Student: The target is a superoxide dismutase copper/zinc binding domain-containing protein from Paracoccus.

Target sequence: MMTRVKTATLLAILAAGPVMAAETTSLSADLADGQDNARGTVEATETPSGMMHVKIQLMDVPQGIYGAHLHETGLCEGPDFKSAGGHLAQDGEDHGVLSENGPHIGDMPNVHVPENGAIIVEYFIPELGADLISDDDGTAFMLHAQADDLTSQPSGDAGDRMLCGVLAEAS

Starting nanobody sequence: QVQLVESGGGLVQAGGSLRLSCAASGFTSSIPIMAWYRQAPGKEREWVAAIYVSFDRTKYADSVKGRFTISRDNAKNTVYLQMNSLKPEDTAVYYCYVLDNGEYWGQGTQVTVSA

The two are predicted to dock like this:
């Protein structure tokens, strides 16, 4: 007497859950001078390519050429902005694209402000992410009073800190 | 392209108040700055107040702190400048300004504060 074993094949229906859209993280800074006058904005937006899209808009800035850097501390205490600390850098990086071991991850090209005092500049920074900008100490954008010479250590001889803004997620 | 329409200028006695309005449209960025500038006769144009849309943060020139308030109405894309305790030295043409992928200026509205 052989007992018939019925093999029940259980079809597991895997319902695909909703696909969550990838959020693009965007960080913004209100730019002000040492007297807290409004001078522009910075927006840093993560992109699908893994580069950071940085957009700087300046208003009412005197004509000139100015060094631009990310600083390692998200504090903009005027008038001298020393609270922002040094340049944002990874281990072993030297200042400037003309340095053999450069640039710092936070180094940017000089900003050329025209006679009317306004400009828009956009950059793509490889390997910069929102997690590096929003780390324990935060990050500040800095515009310096003089041009970055792209090689002098530690800061490209860019002079005093002229404009500052803390990069943070906007509400 | 940003479009700006200003209103609210006029003549007022010292100590009085005025409210300027600037209706704005056509923004293309998520982080515009909306601001007021002024220019007195024979003087350079000067910044008065700004509102940063990203953080809804306001900033003021020292000469107007405590007397002027900038605000906005998101539903109407309108910026206001409430000017209280007006002084004769506040007499100027007031310009609405927007920074939104470029600079945009209003036509200006005259404010006159009589002694």

Tutor: All structures and binding outcomes here come from computation rather than experimental measurement.

Student: Numbering each chain sequentially, how does the nanobody fare with Y52F+G102N?

Tutor: The pair is computed to be strongly unfavorable. In CDR2, Tyr52 lies against target Asp30, Ala38 and Thr41 and hydrogen-bonds to the Leu31 backbone. With Phe52 the pose shifts, the ring meets target Met59 instead, and binder Ile33 leaves target Gly40 and Thr41. Position 102, in CDR3, only grazes the target either way. The missing hydroxyl is a plausible cause, but neither mutation is isolated.

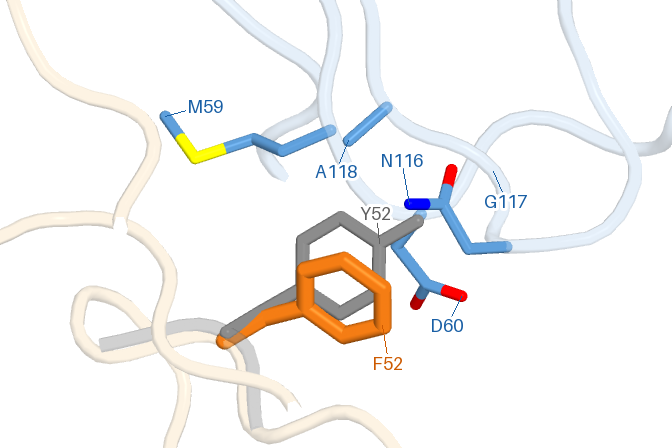
Y52F near target Met59, Asp60 and Ala118, with the old binder laid onto the new pose, the old side chain gray, the new one orange and target residues blue. Dashes in these pictures mark polar contacts in a single prediction; the discussion ignores those that don't recur across predictions.

Student: What about S54R, in CDR2?

Tutor: It is computed to be unfavorable. Ser54 only skims target Ser28, Ala170 and Ser171, whereas arginine hydrogen-bonds to Ser26, forms a salt bridge with Glu43 and rests on Ala170. These added contacts don't explain the decline, and the starting design remains the incumbent.

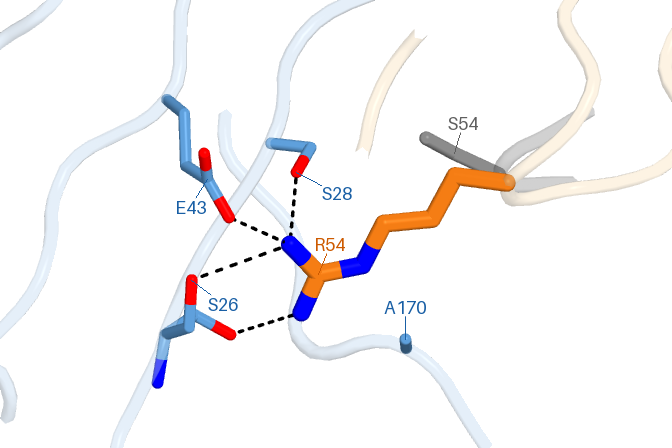
S54R with target Ser26, Ser28, Glu43 and Ala170.

Student: And A50Y, in the same loop?

Tutor: That candidate is computed to be highly unfavorable. Ala50 just brushes target Ala38, while tyrosine presses on both Ala38 and Met59. Binder Arg57 gains packing on target Asp30, but binder Phe55 and Lys59 lose target Glu169 and Ala32, respectively. The larger side chain may crowd its neighbors out of position.

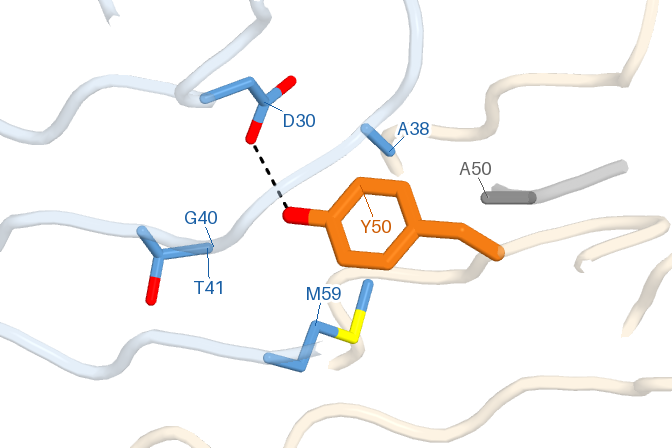
A50Y with target Asp30, Ala38, Thr41 and Met59.

Student: What does Y97N do in CDR3?

Tutor: The mutation is computed to be strongly unfavorable. Tyr97 sits against target Met59, and with asparagine no reliable pose emerges. Aromatic rings pair well with methionine's greasy, sulfur-containing chain, which a short amide probably cannot cover.

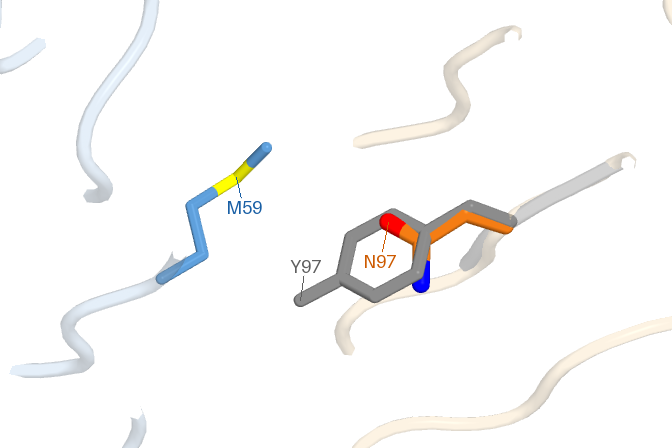
Y97N beside target Met59, with the variant laid onto the earlier design's pose.

Student: How about F55I+K59W, both in CDR2?

Tutor: Together they are computed to be very unfavorable. Phe55 spreads over target Ser28, Asp30 and Ala168 through Ala170, while Lys59 lies along Ala32 and Ala38 and forms a salt bridge with Asp36. The candidate cannot be placed with confidence. Tryptophan cannot supply that charge pairing, though either mutation could be responsible.

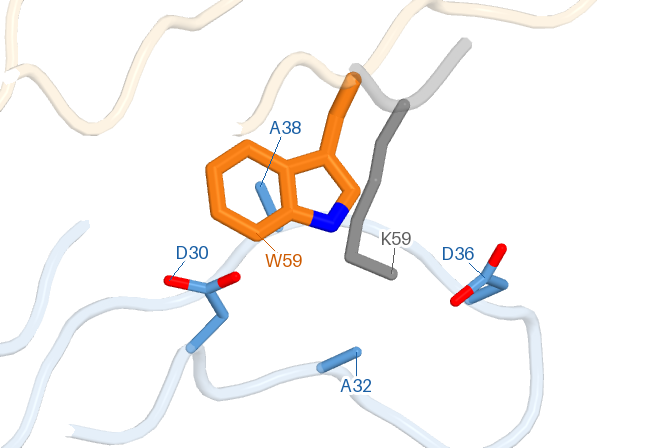
K59W with target Asp30, Ala32, Asp36 and Ala38.

Student: What happens with I33Q, in CDR1?

Tutor: By a wide margin, it is computed to be unfavorable. Ile33 nestles against target Gly40, Thr41 and Met59, and glutamine leaves the pose uncertain. This largely nonpolar patch probably offers little to repay burying a polar group.

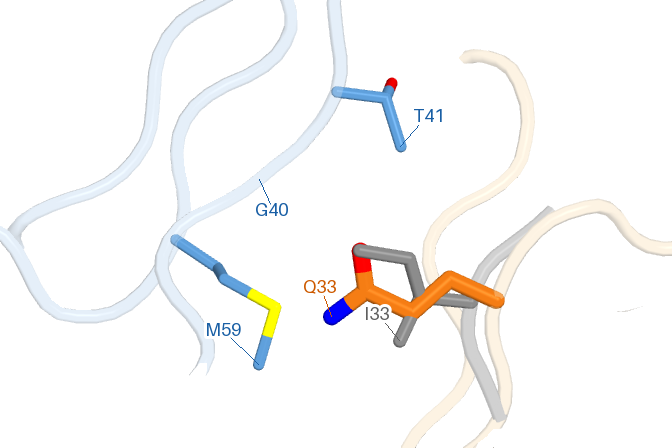
I33Q near target Gly40, Thr41 and Met59, with the variant laid onto the earlier design's pose.

Student: And Y97R?

Tutor: Arginine here is computed to be strongly unfavorable. It trades the ring's contact with target Met59 for a salt bridge to Asp60, and binder Glu103 comes away from target Ala118. Taken with Y97N, this suggests that covering the methionine matters more than adding a polar interaction nearby.

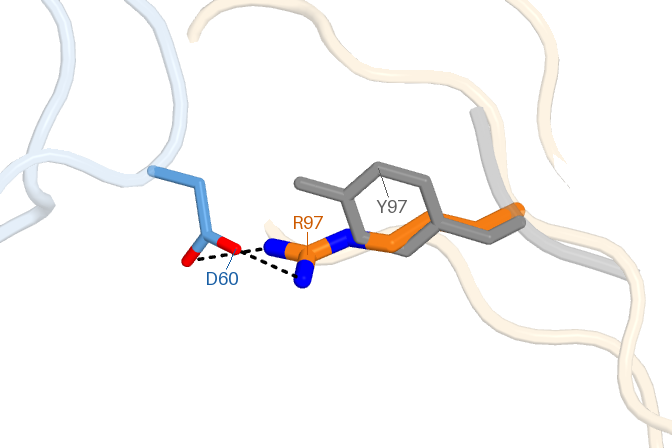
Y97R and target Asp60, with the old binder laid onto the new pose.

Student: How does L99T fare in CDR3?

Tutor: It is computed to be sharply unfavorable. Leu99 fits against target Gln57 and Met59, but the threonine candidate has no dependable pose. Being shorter and more polar, threonine likely leaves this hydrophobic contact unfilled.

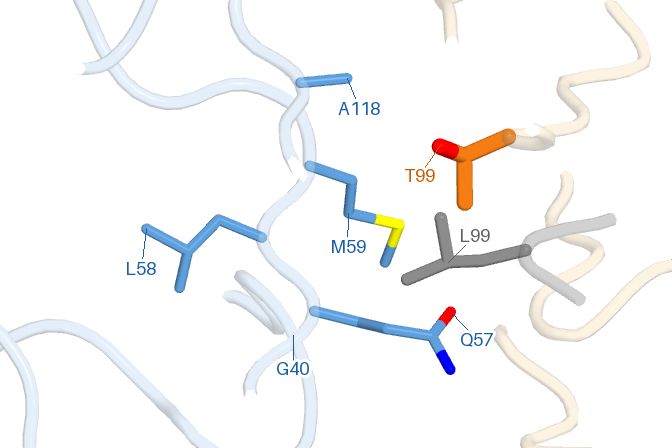
L99T with target Gln57, Leu58, Met59 and Ala118.

Student: What about D100N, next door?

Tutor: This one is computed to be favorable and becomes the incumbent. Aspartate and asparagine both make only glancing contact with target Gln57, so the contacts don't explain the gain. Removing a charge while keeping the shape might ease local electrostatics or alter the loop's preferred conformation.

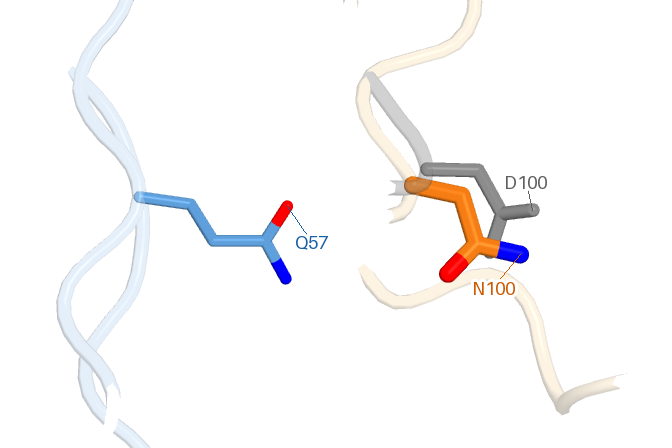
D100N beside target Gln57.

Student: With Asn100 in place, what does I33D do?

Tutor: The candidate is computed to be strongly unfavorable. The incumbent's Ile33 rests on target Thr41 and Met59, while aspartate yields no trustworthy pose. That fits the glutamine result, since stripping water from a charged group is especially costly.

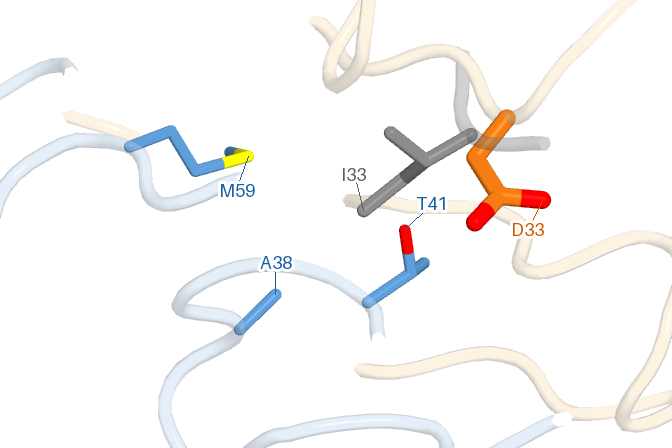
I33D near target Ala38, Thr41 and Met59, with the variant laid onto the earlier design's pose.

Student: And E103I, in CDR3?

Tutor: Isoleucine there is computed to be highly unfavorable. Both side chains lie against target Ala118, so the contacts leave the drop unexplained. A nonpolar neighbor is apparently no guarantee that a more hydrophobic residue will help.

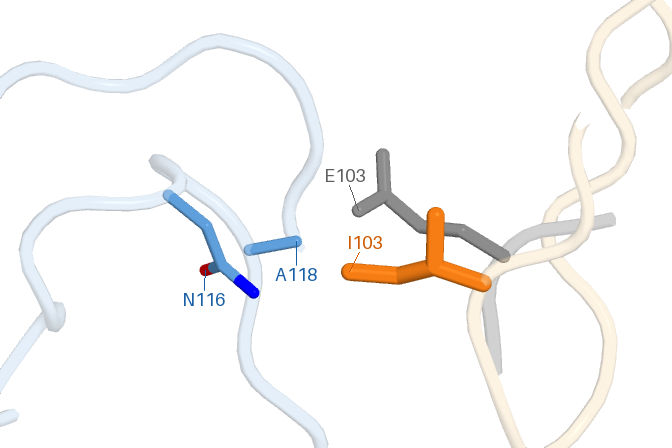
E103I with target Asn116 and Ala118.

Student: What comes of Y52K+E103F?

Tutor: The combination is computed to be very unfavorable. In the incumbent, Tyr52 contacts target Asp30, Ala38 and Thr41 and hydrogen-bonds to the backbone of Leu31 and Arg39, while Glu103 meets target Ala118. Replacing both leaves the placement unresolved. Each position has already featured in a poorer candidate, so I can't divide the blame.

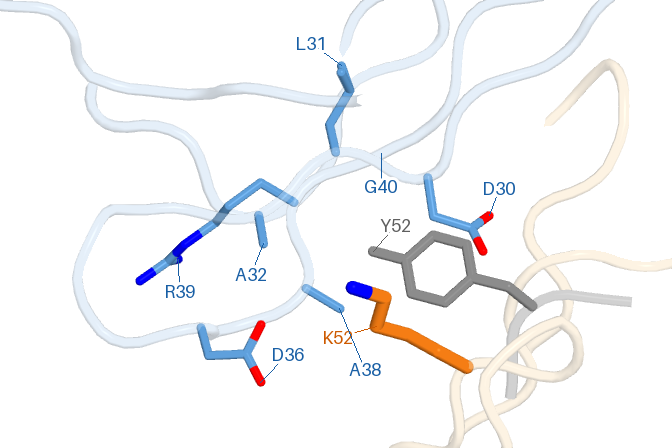
Y52K with target Asp30, Leu31, Ala38 and Arg39.

Student: How about I33V+N100H?

Tutor: That pair is computed to be roughly neutral, so the incumbent stays. Val33 keeps target Thr41 but lets go of Met59, and His100 grazes target Gln57 as asparagine does. Framework Tyr37 loses its hydrogen bond to target Asp60, and binder Lys59 loses packing on target Asp36. Valine's nonpolar branching may be enough at 33, although the mutations could offset each other.

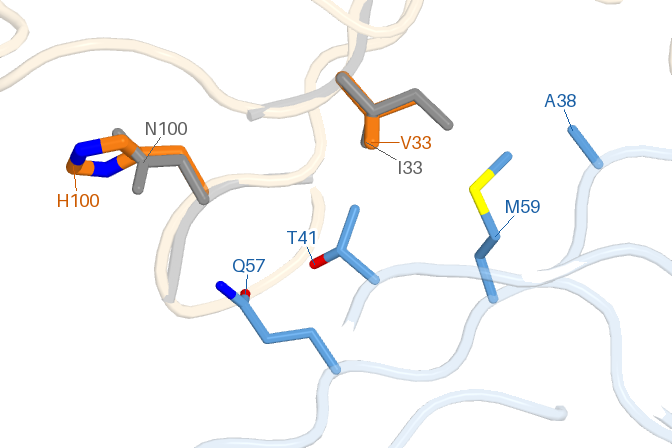
I33V+N100H with target Ala38, Thr41, Gln57 and Met59.

Student: And A50K?

Tutor: Lysine is computed to be strongly unfavorable. Where alanine lightly touches target Ala38, the long, charged replacement gives no credible pose. Tyrosine and lysine differ in chemistry but share bulk, which points to limited room at 50.

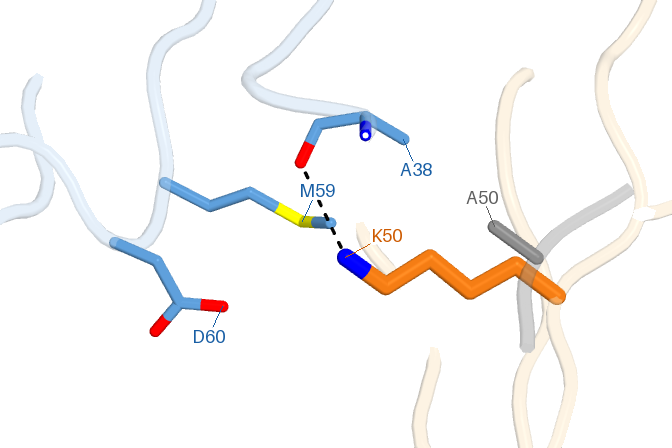
A50K with target Ala38, Met59 and Asp60.

Student: What does S54R do now that the binder has Asn100?

Tutor: On this background it is computed to be favorable, and it joins the incumbent. Serine's faint contact with target Ser28 and Ala170 gives way to packing and a salt bridge with Glu43, although binder Tyr37 loses its hydrogen bond to target Asp60. The salt bridge also appears in the poorer S54R candidate, so it cannot explain the reversal alone. A mutation's predicted value can depend on the rest of the sequence.

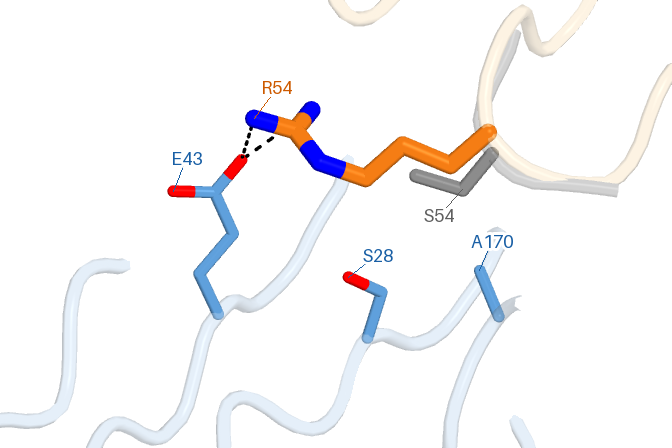
S54R with target Ser28, Glu43 and Ala170.

Student: What about Y97F+L99N?

Tutor: These are computed to be markedly unfavorable. Tyr97 and Leu99 both cover target Met59, with the leucine also on Gln57, and the candidate has no convincing pose. Asn99 could suffer for being small and polar, like threonine, but phenylalanine at 97 is never assessed alone.

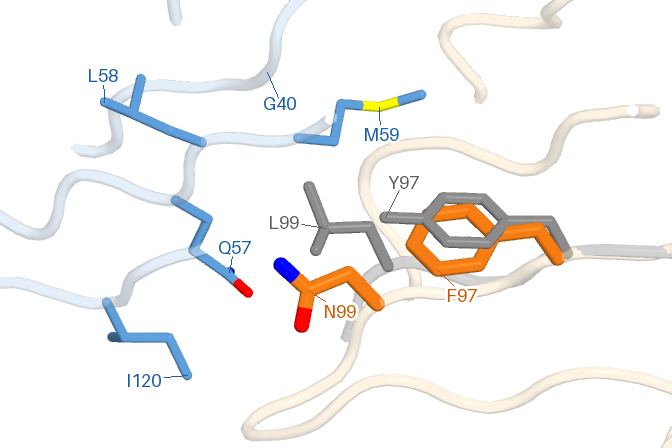
Y97F+L99N near target Gln57, Leu58 and Met59, with the variant laid onto the earlier design's pose.

Student: And R54H?

Tutor: The swap is computed to be essentially neutral, and Arg54 stays. Histidine replaces the packing and salt bridge at target Glu43 with a hydrogen bond to the same residue. A full positive charge therefore seems dispensable here.

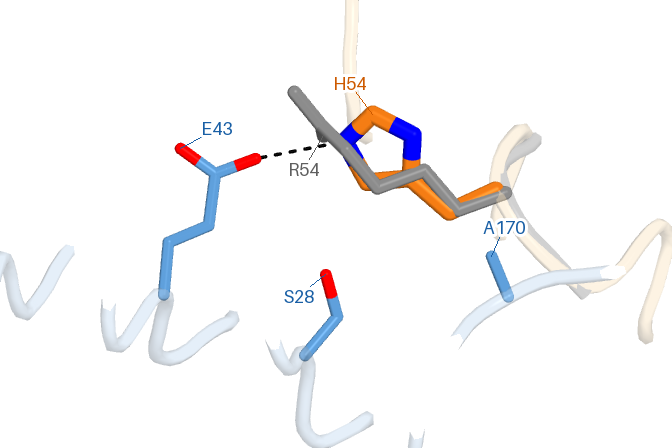
R54H with target Ser28, Glu43 and Ala170.

Student: How does F55S+G102D fare?

Tutor: The pair is computed to be favorable and is carried forward. Ser55 gives up the ring's broad contact with target Ser28, Asp30 and Ala168 through Ala170 for a hydrogen bond to Asp30. Asp102 merely skims target Ile120, as glycine does. Binder Tyr37 regains its hydrogen bond to target Asp60, Tyr52 gains packing on target Thr41, and Arg54 hydrogen-bonds to target Ser26. Binder Ile33 and Tyr37 lose target Gly40 and Met59, respectively. A small hydroxyl may suit this acidic edge, but the credit belongs to the pair.

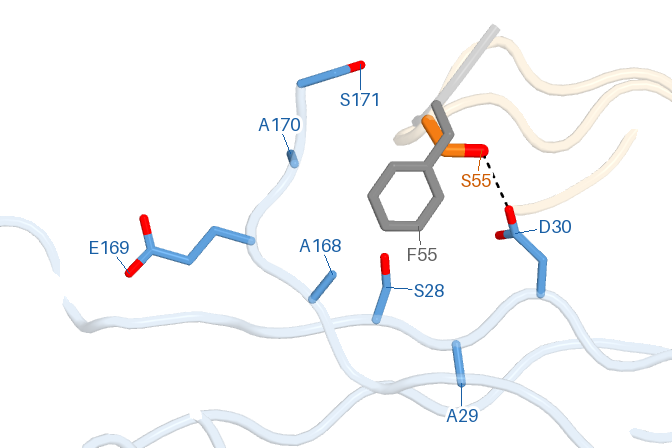
F55S with target Ser28, Asp30, Ala168, Glu169 and Ala170.

Student: Which design is best overall?

Tutor: That one, carrying S54R+F55S+D100N+G102D. Relative to the start it is computed to be strongly favorable, with a confidently predicted interface.

Final nanobody sequence: QVQLVESGGGLVQAGGSLRLSCAASGFTSSIPIMAWYRQAPGKEREWVAAIYVRSDRTKYADSVKGRFTISRDNAKNTVYLQMNSLKPEDTAVYYCYVLNNDEYWGQGTQVTVSA

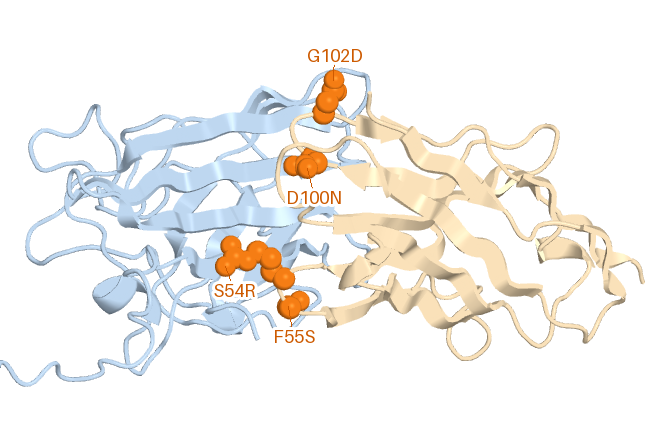
The final complex, with the target pale blue, the binder pale orange and side chains that differ from the start as orange spheres.

Student: So what does this target want from a binder?

Tutor: The predictions favor hydrophobic cover for target Met59, supplied by binder Ile33, Tyr97 and Leu99, with Ile33 also on target Thr41. They favor keeping Tyr52, which combines ring packing with a hydrogen bond to the target's Leu31 backbone, and Lys59, paired with target Asp36, though both are only changed alongside other mutations.

The final model also sets binder Trp47 on target Asn37 and Ala38, and hydrogen-bonds binder Tyr37 to target Asp60 and binder Asn101 to target Lys55 and Gln57. No candidate tests those positions.

At the binder's edge, the predictions favor asparagine over aspartate at 100 and, on that background, arginine or histidine at 54, then Ser55 together with Asp102. Arg54 ends up against target Ser26, Ser28 and Ala170 rather than Glu43. They disfavor bulk at 50, polar replacements at 33, 97 or 99, and exchanging Glu103 for a hydrophobic residue. A new salt bridge is not enough to improve predicted binding, particularly when it costs packing on target Met59.